A helical minibinder against a bacterial amidohydrolase

The target is an amidohydrolase from a Deltaproteobacteria bacterium, or possibly one domain of it: MTDARLPVIDADGHVTEPPTVWAEYVEEAYRGRAPRPALDEHGHPCQVVGDQIAMRDALLLTLGPERRFSGYTPRAGGFDPEARLVDLDSEGIDIAVLYPSVGLYFSDTDDVGLQAALCRGYNRWLADYCRAAPARLIGVAMLPLLDVEESVRELEHAVNRLGFRAAFARPNPYGGRPIHHPVYDPLWNCAETLGVPVAVHEGLSDTMPTLGRDRFENAAMRHVLSHPFEQMAACAGFVLAGVLERHPRLRVVFLESGCGWLPYWLERMDEHFETWGALMPLVRRPPSEYFRRQCMVSMDPGEAIVEAVVRHAGEDLLVWASDYPHPDATFPGAVTKTLGVLEAVPASVRRKILAENAARLYGLDLAAASAGARRARD

The starting design is a minibinder of 68 residues in three helices: SRLSPESRKEVRELIRQAVEAMNSPHPSPSEIQAWFELWEILMFLYVALDGNDDISEEELEEIREARS

Predicted structure:
């Protein structure tokens, strides 16, 4: 029963896209419209995509807790895969599944062709980044959801040619369409056929509708609300709008929103199905059955509520995520902090949360990753 | 304490210069870390301009040196 080494998969790590991604990987016609820093009409820093300000108020969230000149610089592992492998080894992380940072800002641009070009460029850059250790650095496909046909083509390419293991989507409406809109059915069929999950991941931007924006002007307060509320809304959309009924082998993971909402949300949806299921004809079974069959949610490193989530929702629904290298992530010490809160659950459950659930979700080979990590250290 | 009117003008000009530097020329692979350090400098200057934390004259001088 003794486990000599606990395997660890980071189910939601980030790259920090340098400007060379756009300059070298994006088609020349679109390079001048790629994500870039600028000044707004008041001389304040902003991020621009195409002709739109994609982000201005949330830029302050890029500062670390010290907020001093010497207190924060993005870790090189966000853009240099060799530096990332060093950081992964120092943390005891065997595999990292990789998501965008800048890519969060262009998910709903005013230019459908620009969105598609940026996604193609990002995916090809990320594939090169992951080539440094293909068993340990796992890509997730950015998709141009304003154009579903192009999203299907890009997902097929990313999985079959680039070796990517998931499809990325924001939970927010794209062009006014909620993520559960039937226009996306061809994409869900594609993901289901390819055997990769849809990974739903929030971020702040000025271009996408965000729950909380109508009530709070403060970006930090909006960040508190947006991540769990958008993910809870997307979860309800996948279940209650019949997406998971129509796509019974589709897998979905909800990232960077904590796990504490899950037992509450499952119980609430089940109660409403019991009381008013006749008004939800697209749902054929209790909502929690769809979630347990097809969905997972990530826990944050210090999320102490995890014991209650396991007790009420089960041990097979949680993955672990570091959010490295974002300013609000824990580094170093993310795994150590997580093990602290996981003392409250059995060792077999700790192994599921830290590795086995994510390996099943993404279709990953832990044995190959462990062998590669040992060679790198030697 | 708050920045003087003269220091506020200098901070605005440093912000403009940082944004300009980040947009041209594109960094080589070996210059990417320095490009992100400009981002950090830009954000510290922005916080100083908005007045929640004062930047010391010593810190401002460090930023001037890093820019060059």
């Amino acid at each position: 029963m003794t486990d000599a080494r606990l395997p660890v998969i980071d189910a939601d790590g980030h790259v920090t896209e340098p400007p060379t991604v756009w300059a070298e990987y994006v088609e020349e016609a679109y390079r001048g419209r790629a994500p870039r820093p600028a000044l707004d009409e008041h001389g304040h820093p902003c991020q621009v995509v195409g002709d739109q300000i994609a982000m201005r108020d949330a830029l302050l969230l890029t500062l670390g807790p010290e907020r001093r000149f010497s207190g924060y610089t993005p870790r090189a592992g966000g853009f240099d895969p060799e530096a990332r492998l060093v950081d992964l080894d120092s943390e005891g992380i065997d595999i990292a599944v990789l998501y965008p940072s800048v890519g969060l800002y262009f998910s709903d641009t005013d230019d459908v062709g620009l969105q598609a070009a940026l996604c193609r460029g990002y995916n090809r850059w990320l594939a090169d980044y992951c080539r440094a250790a293909p068993a340990r650095l796992i890509g997730v496909a950015m998709l141009p959801l304003l154009d579903v046909e192009e999203s299907v083509r890009e997902l097929e390419h990313a999985v079959n040619r680039l070796g990517f293991r998931a499809a990325f989507a924001r939970p927010n409406p794209y062009g006014g369409r909620p993520i559960h809109h039937p226009v996306y059915d061809p994409l869900w069929n594609c993901a289901e056929t390819l055997g990769v999950p849809v990974a739903v991941h929030e971020g702040l931007s000025d271009t996408m509708p965000t729950l909380g924006r109508d009530r709070f002007e403060n970006a930090a307060m909006r960040h508190v609300l947006s991540h769990p509320f958008e993910q809870m809304a997307a979860c309800a959309g996948f279940v209650l709008a019949g997406v998971l009924e129509r796509h019974p082998r589709l897998r979905v993971v909800f990232l960077e929103s904590g796990c504490g909402w899950l037992p509450y949300w499952l119980e609430r949806m089940d109660e409403h199905f019991e009381t008013w299921g006749a008004l939800m004809p697209l749902v054929r079974r209790p909502p929690s059955e769809y979630f347990r069959r097809q969905c997972m949610v990530s826990m944050d490193p210090g999320e102490a509520i995890v014991e209650a989530v396991v007790r009420h929702a089960g041990e097979d629904l949680l993955v672990w995520a570091s959010d490295y290298p974002h300013p609000d992530a824990t580094f170093p010490g993310a795994v150590t902090k997580t093990l602290g809160v996981l003392e409250a659950v059995p060792a077999s459950v700790r192994r599921k949360i830290l590795a086995e659930n994510a390996a099943r979700l993404y279709g990953l080979d832990l044995a190959a990753a462990s062998a590669g990590a040992r060679r790198a250290r030697d | 304490s708050r920045l003087s009117p003269e220091s506020r003008k200098e901070v605005r000009e440093l912000i403009r210069q940082a944004v300009e530097a980040m947009n041209s020329p594109h960094p080589s692979p070996s210059e990417i870390q320095a490009w992100f350090e400009l981002w950090e400098i830009l954000m510290f200057l922005y916080v100083a301009l908005d007045g929640n934390d004062d930047i010391s004259e010593e810190e401002l001088e460090e930023i001037r040196e890093a820019r060059s």

The site on the target combines a surface formed by P18, P19, P74 and F79, strands carrying P37, A38, L39, H44 and P45, a leucine patch at L59, L60 and L63, and a stretch where R67 and R68 adjoin F69 and Y72. The binder's first helix lies along the strands, its second crosses most of the site, and its third approaches target R68. All structures and binding effects described here are predicted by computation, and none has been measured. Each candidate is built on the running best and compared with it, beginning with the starting design. Mutations always refer to the binder.

The first candidate, F44Q, is predicted to be neutral. In the second helix, F44 rests against target R67, R68 and F69. Glutamine keeps these neighbors and adds a hydrogen bond to the backbone of target R67, while binder I55 and E59 come to touch target F69. The new polar contact may compensate for the lost aromatic surface. The starting design remains the running best.

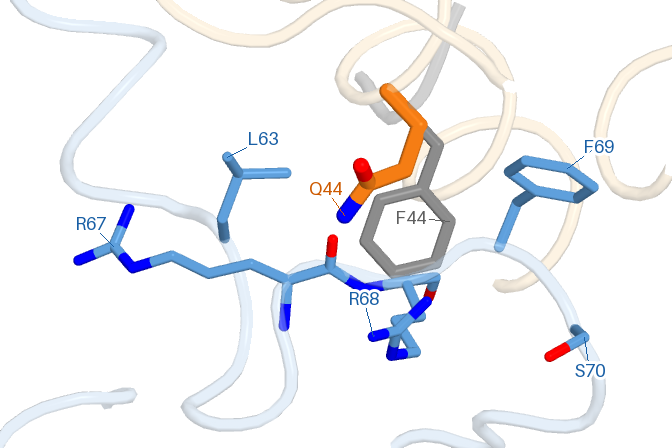
F44Q near target R67, R68 and F69, with the old side chain in gray, the new one in orange and target residues in blue. Throughout, dashed lines are the polar contacts of just the one model drawn; only those that persist from model to model count as bonds in the text.

M43L is also predicted to be neutral. M43, in the same helix, lies on target L59, L60 and L63, and the shorter, branched leucine keeps L59 and L63 but no longer reaches L60. This nonpolar patch seems to accept either aliphatic side chain. The mutation is not kept.

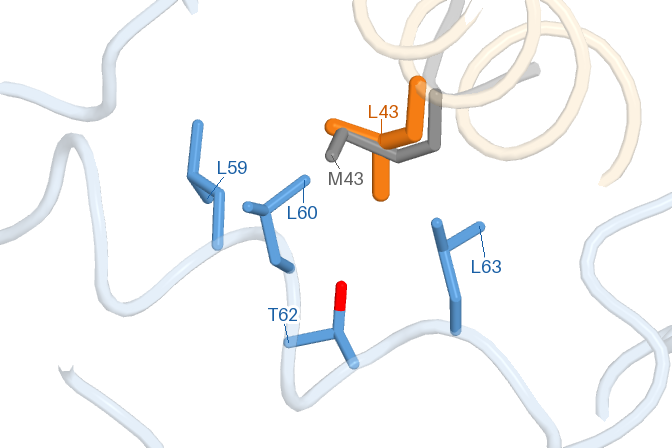
M43L beside target L59, L60, T62 and L63.

F36S is computed to be strongly unfavorable. The ring of F36 projects from the second helix onto target T16, P18, P74 and F79, where proline rings and another phenylalanine offer good partners for an aromatic group. With serine, the binder has no reliably modelled position on the target, so new contacts cannot be described. A small hydroxyl side chain presumably leaves this surface unfilled, and F36 stays.

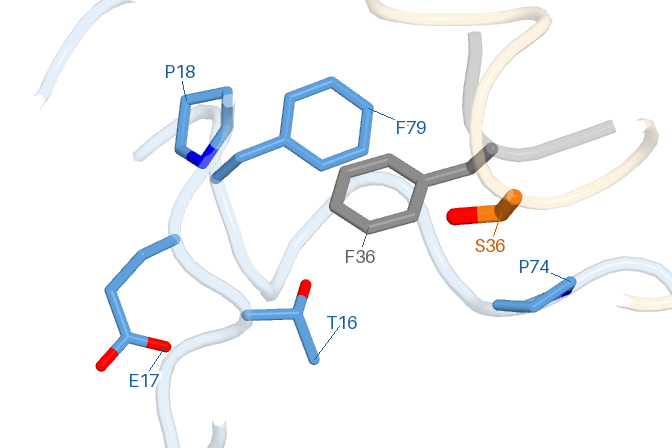
F36S with target T16, P18, P74 and F79.

The pair I41P+L42Y is predicted to be strongly deleterious. Binder I41 touches target F69 and binder L42 touches target P45, but the mutated complex is too uncertain to interpret. Proline lacks the backbone NH that a helix needs and could distort the second helix, while tyrosine could crowd the space by target P45. Either or both may be responsible, and neither is retained.

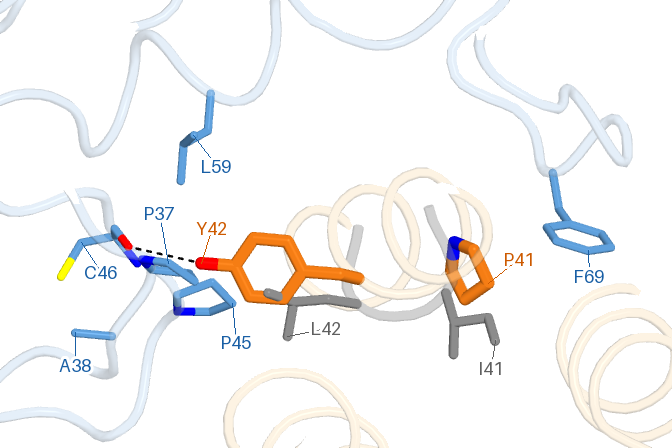
I41P+L42Y among target P37, P45, L59 and F69.

The next candidate, I32L+E40G+M43H+E59A, is computed to be unfavorable. In the second helix, L32 preserves the contacts of isoleucine with target P18 and F79. Glycine at 40 gives up hydrogen bonds to target T73 and the backbone of target Y72, and only grazes Y72. H43 loses target L60 and brings a polar ring against the remaining leucines, though it forms a hydrogen bond to target T62. In the third helix, A59 removes a salt bridge to target R68. Binder Q33 also loses its hydrogen bond to the backbone of target P74. The cost cannot be assigned to any one mutation, and the set is discarded.

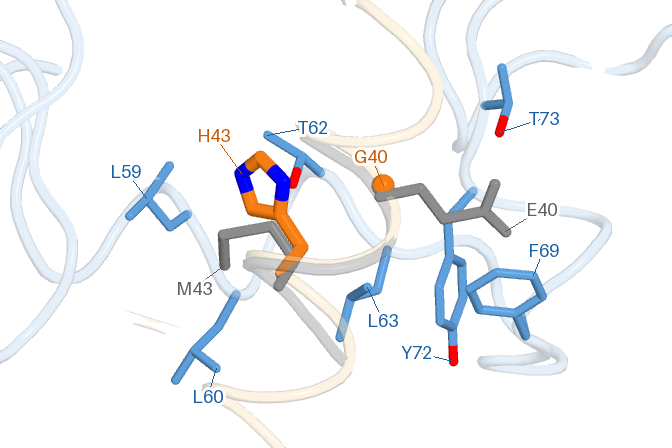
E40G and M43H near target L59, T62, L63, Y72 and T73.

For N23Y, the predicted effect is strongly deleterious. N23, in the first helix, sits against target P37 and forms a hydrogen bond to its backbone. Tyrosine yields no dependable model of the complex. Its ring is probably too large for so close an approach, and its distant hydroxyl is poorly placed to stand in for the amide. Asparagine is kept.

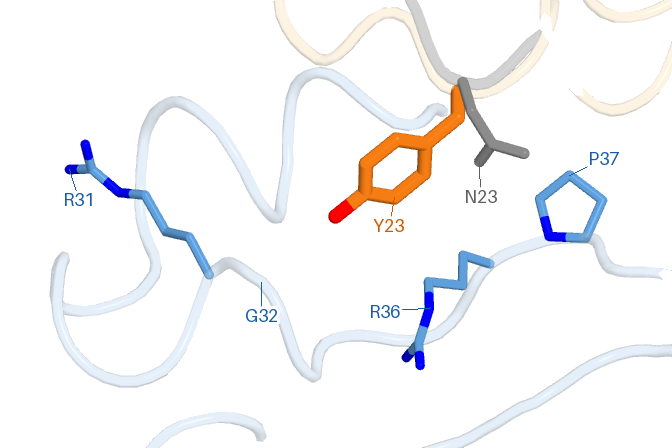
N23Y next to target R31, R36 and P37.

F36I+L42D+M43V+E62K is computed to be strongly unfavorable. It removes the ring at 36, puts a charge where leucine met target P45, shortens the side chain on the target's leucine patch, and reverses the charge of a third-helix residue that only brushes target F69. No convincing bound arrangement emerges. Several of these changes could disturb nonpolar packing, so the candidate is dropped without a single cause being identified.

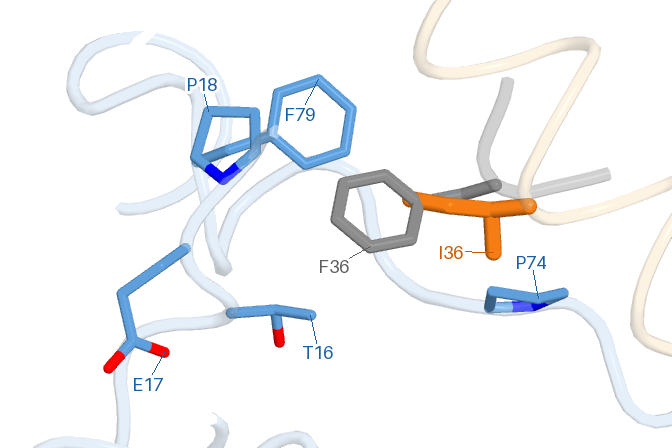
F36I with target T16, P18, P74 and F79.

F36I+E59D is likewise predicted to be strongly deleterious, and again the binder's placement is uncertain. Aspartate retains the charge at 59 but has less reach toward target R68. Isoleucine is hydrophobic, yet lacks the flat face of phenylalanine. Although F36I is not tested alone, the poor outcome of every candidate lacking F36 suggests that the ring's size and shape matter. The starting design is still the running best.

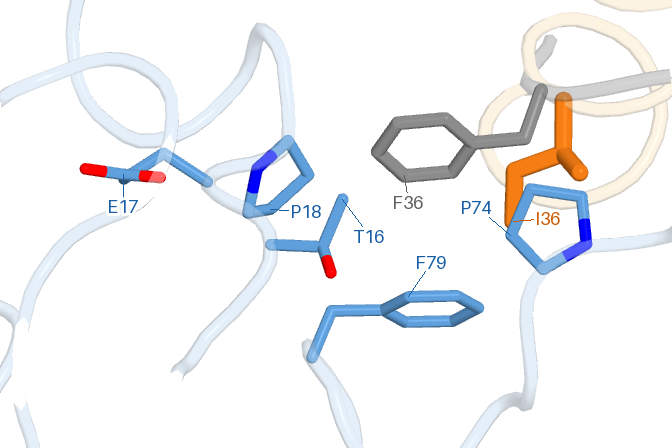
F36I facing target P18, P74 and F79.

R12Y+Y46F is predicted to be beneficial. R12, in the first helix, has no lasting contact with the target, whereas Y12 lies against target G43 and H44 and forms a hydrogen bond to H44. In the second helix, F46 keeps the contacts of tyrosine with target H44, P45 and L60, so the hydroxyl appears dispensable. Binder M43 also gains contact with target P45. The added surface at 12 is a plausible source of the gain, but the two mutations are not separated. Both enter the new running best.

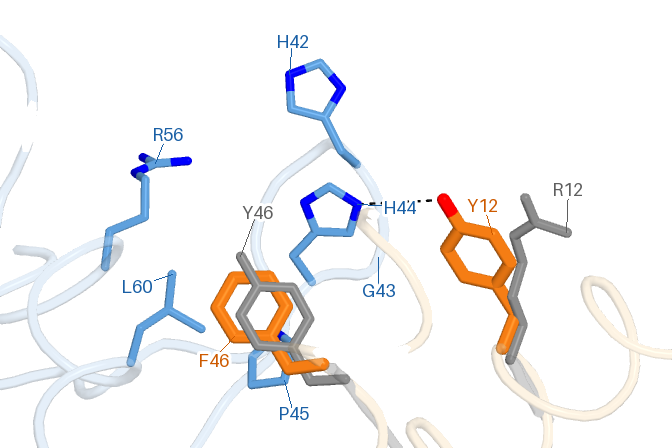
R12Y+Y46F around target G43, H44, P45 and L60.

On this background, H26W+E40G is predicted to be neutral. H26, in the loop after the first helix, touches target A23, and the larger tryptophan extends to target P19 and W22. E40, which in the running best only rests against target Y72, becomes a glycine with little contact of its own. Nearby, binder W39 reaches target P74 and binder F44 reaches target Y72, while binder W39 and M43 lose target P37 and P45, respectively. These exchanges may cancel, and the running best is unchanged.

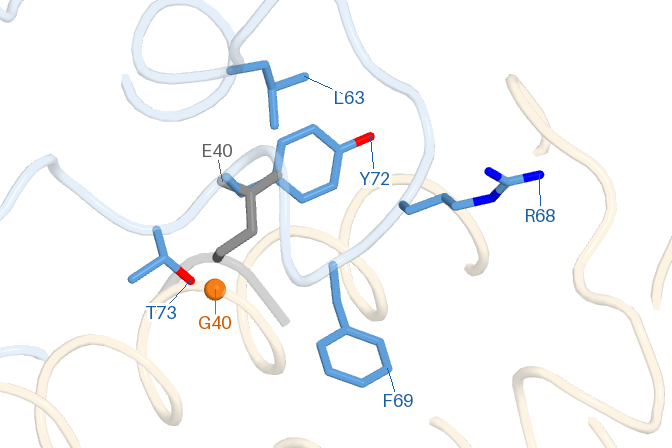
E40G near target F69, Y72 and T73.

H26W alone is computed to be unfavorable. The tryptophan touches target P19 and A23 but does not reach W22, and binder W39 gains target Q47. The contacts offer no clear reason for the decline. Comparison with the previous candidate suggests that E40G offsets the cost of W26, perhaps by letting the binder settle differently. This candidate is not carried forward.

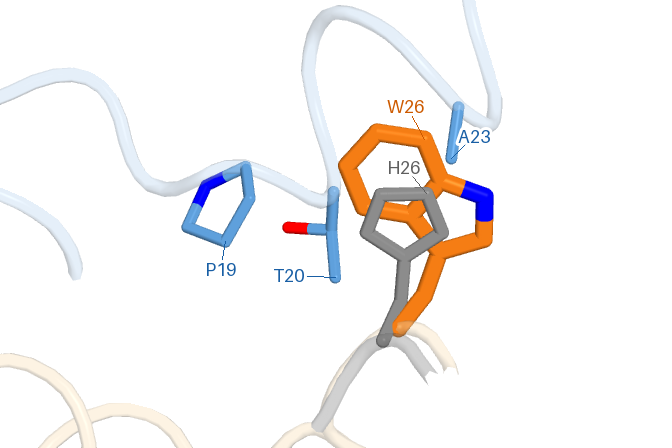
H26W beside target P19, T20 and A23.

The combination H26W+E40G+V47A+D53R is predicted to be beneficial. W26 now spreads over target P19, W22, A23 and A34, and with G40, binder F44 again reaches target Y72. In the second helix, A47 largely gives up the contact of valine with target L63, while binder D50 comes against target L60. In the following loop, D53 has no persistent partner in the running best, despite its salt bridge to target R67 in the starting design. R53 lies along target R67 and Y72, forming hydrogen bonds to the backbone of the former and to the latter, which may outweigh the repulsion between the two arginines. Since H26W+E40G is neutral, the gain appears to depend on V47A, D53R or both. All four mutations join the running best.

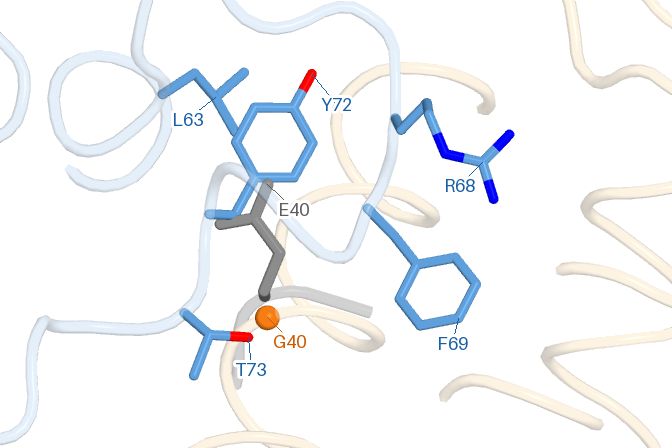
E40G with target L63, F69, Y72 and T73.

R67L is computed to be favorable. This is the binder's own R67, near the end of its third helix, and neither arginine nor leucine makes a stable contact with the target. The interface therefore does not explain the result, although an effect on the binder's fold or net charge is possible. The mutation is kept.

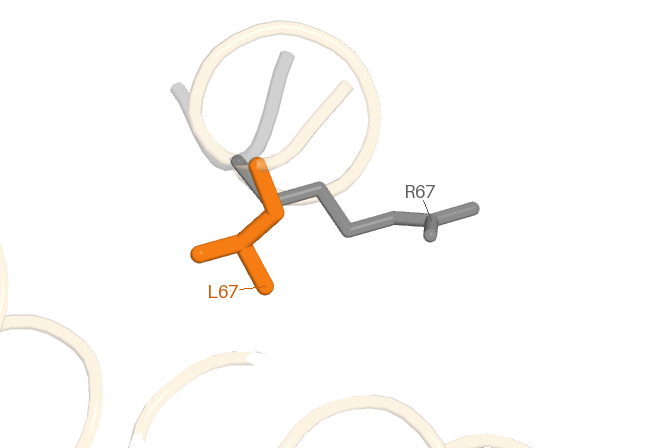
R67L on the binder, with no target residue close enough to be shown.

The best design overall carries R12Y+H26W+E40G+Y46F+V47A+D53R+R67L. It is predicted to be far better than the starting design, and its interface is modelled with confidence. Its sequence is: SRLSPESRKEVYELIRQAVEAMNSPWPSPSEIQAWFELWGILMFLFAALDGNRDISEEELEEIREALS

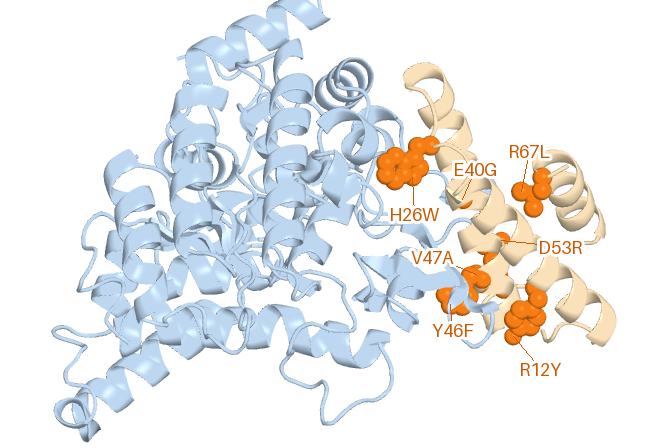
The final complex, with the target in pale blue, the binder in pale orange and the side chains that differ from the start as orange spheres.

For this target, the predictions favor a broad nonpolar face secured by a few hydrogen bonds. The clearest preferences are for phenylalanine at binder position 36, against target P18, P74 and F79, and for a compact amide at 23, bonded to the backbone of target P37. Binder I15, V19, M22 and L42 cover the target's strands, and I32, W35 and W39 extend the packing around F36. Methionine or leucine at 43 suits the leucine patch, and position 44 tolerates phenylalanine or glutamine. Tyrosine at 12 and phenylalanine at 46 are favored as a pair around target H44. Arginine at 53 is favored in the company of W26, G40 and A47, while binder E59 and E62 complement target R68.

The predictions argue against losing the ring at 36, placing tyrosine at 23, or introducing tryptophan at 26 by itself. Proline within the second helix and a charge against target P45 also look risky, although both appear only alongside other mutations.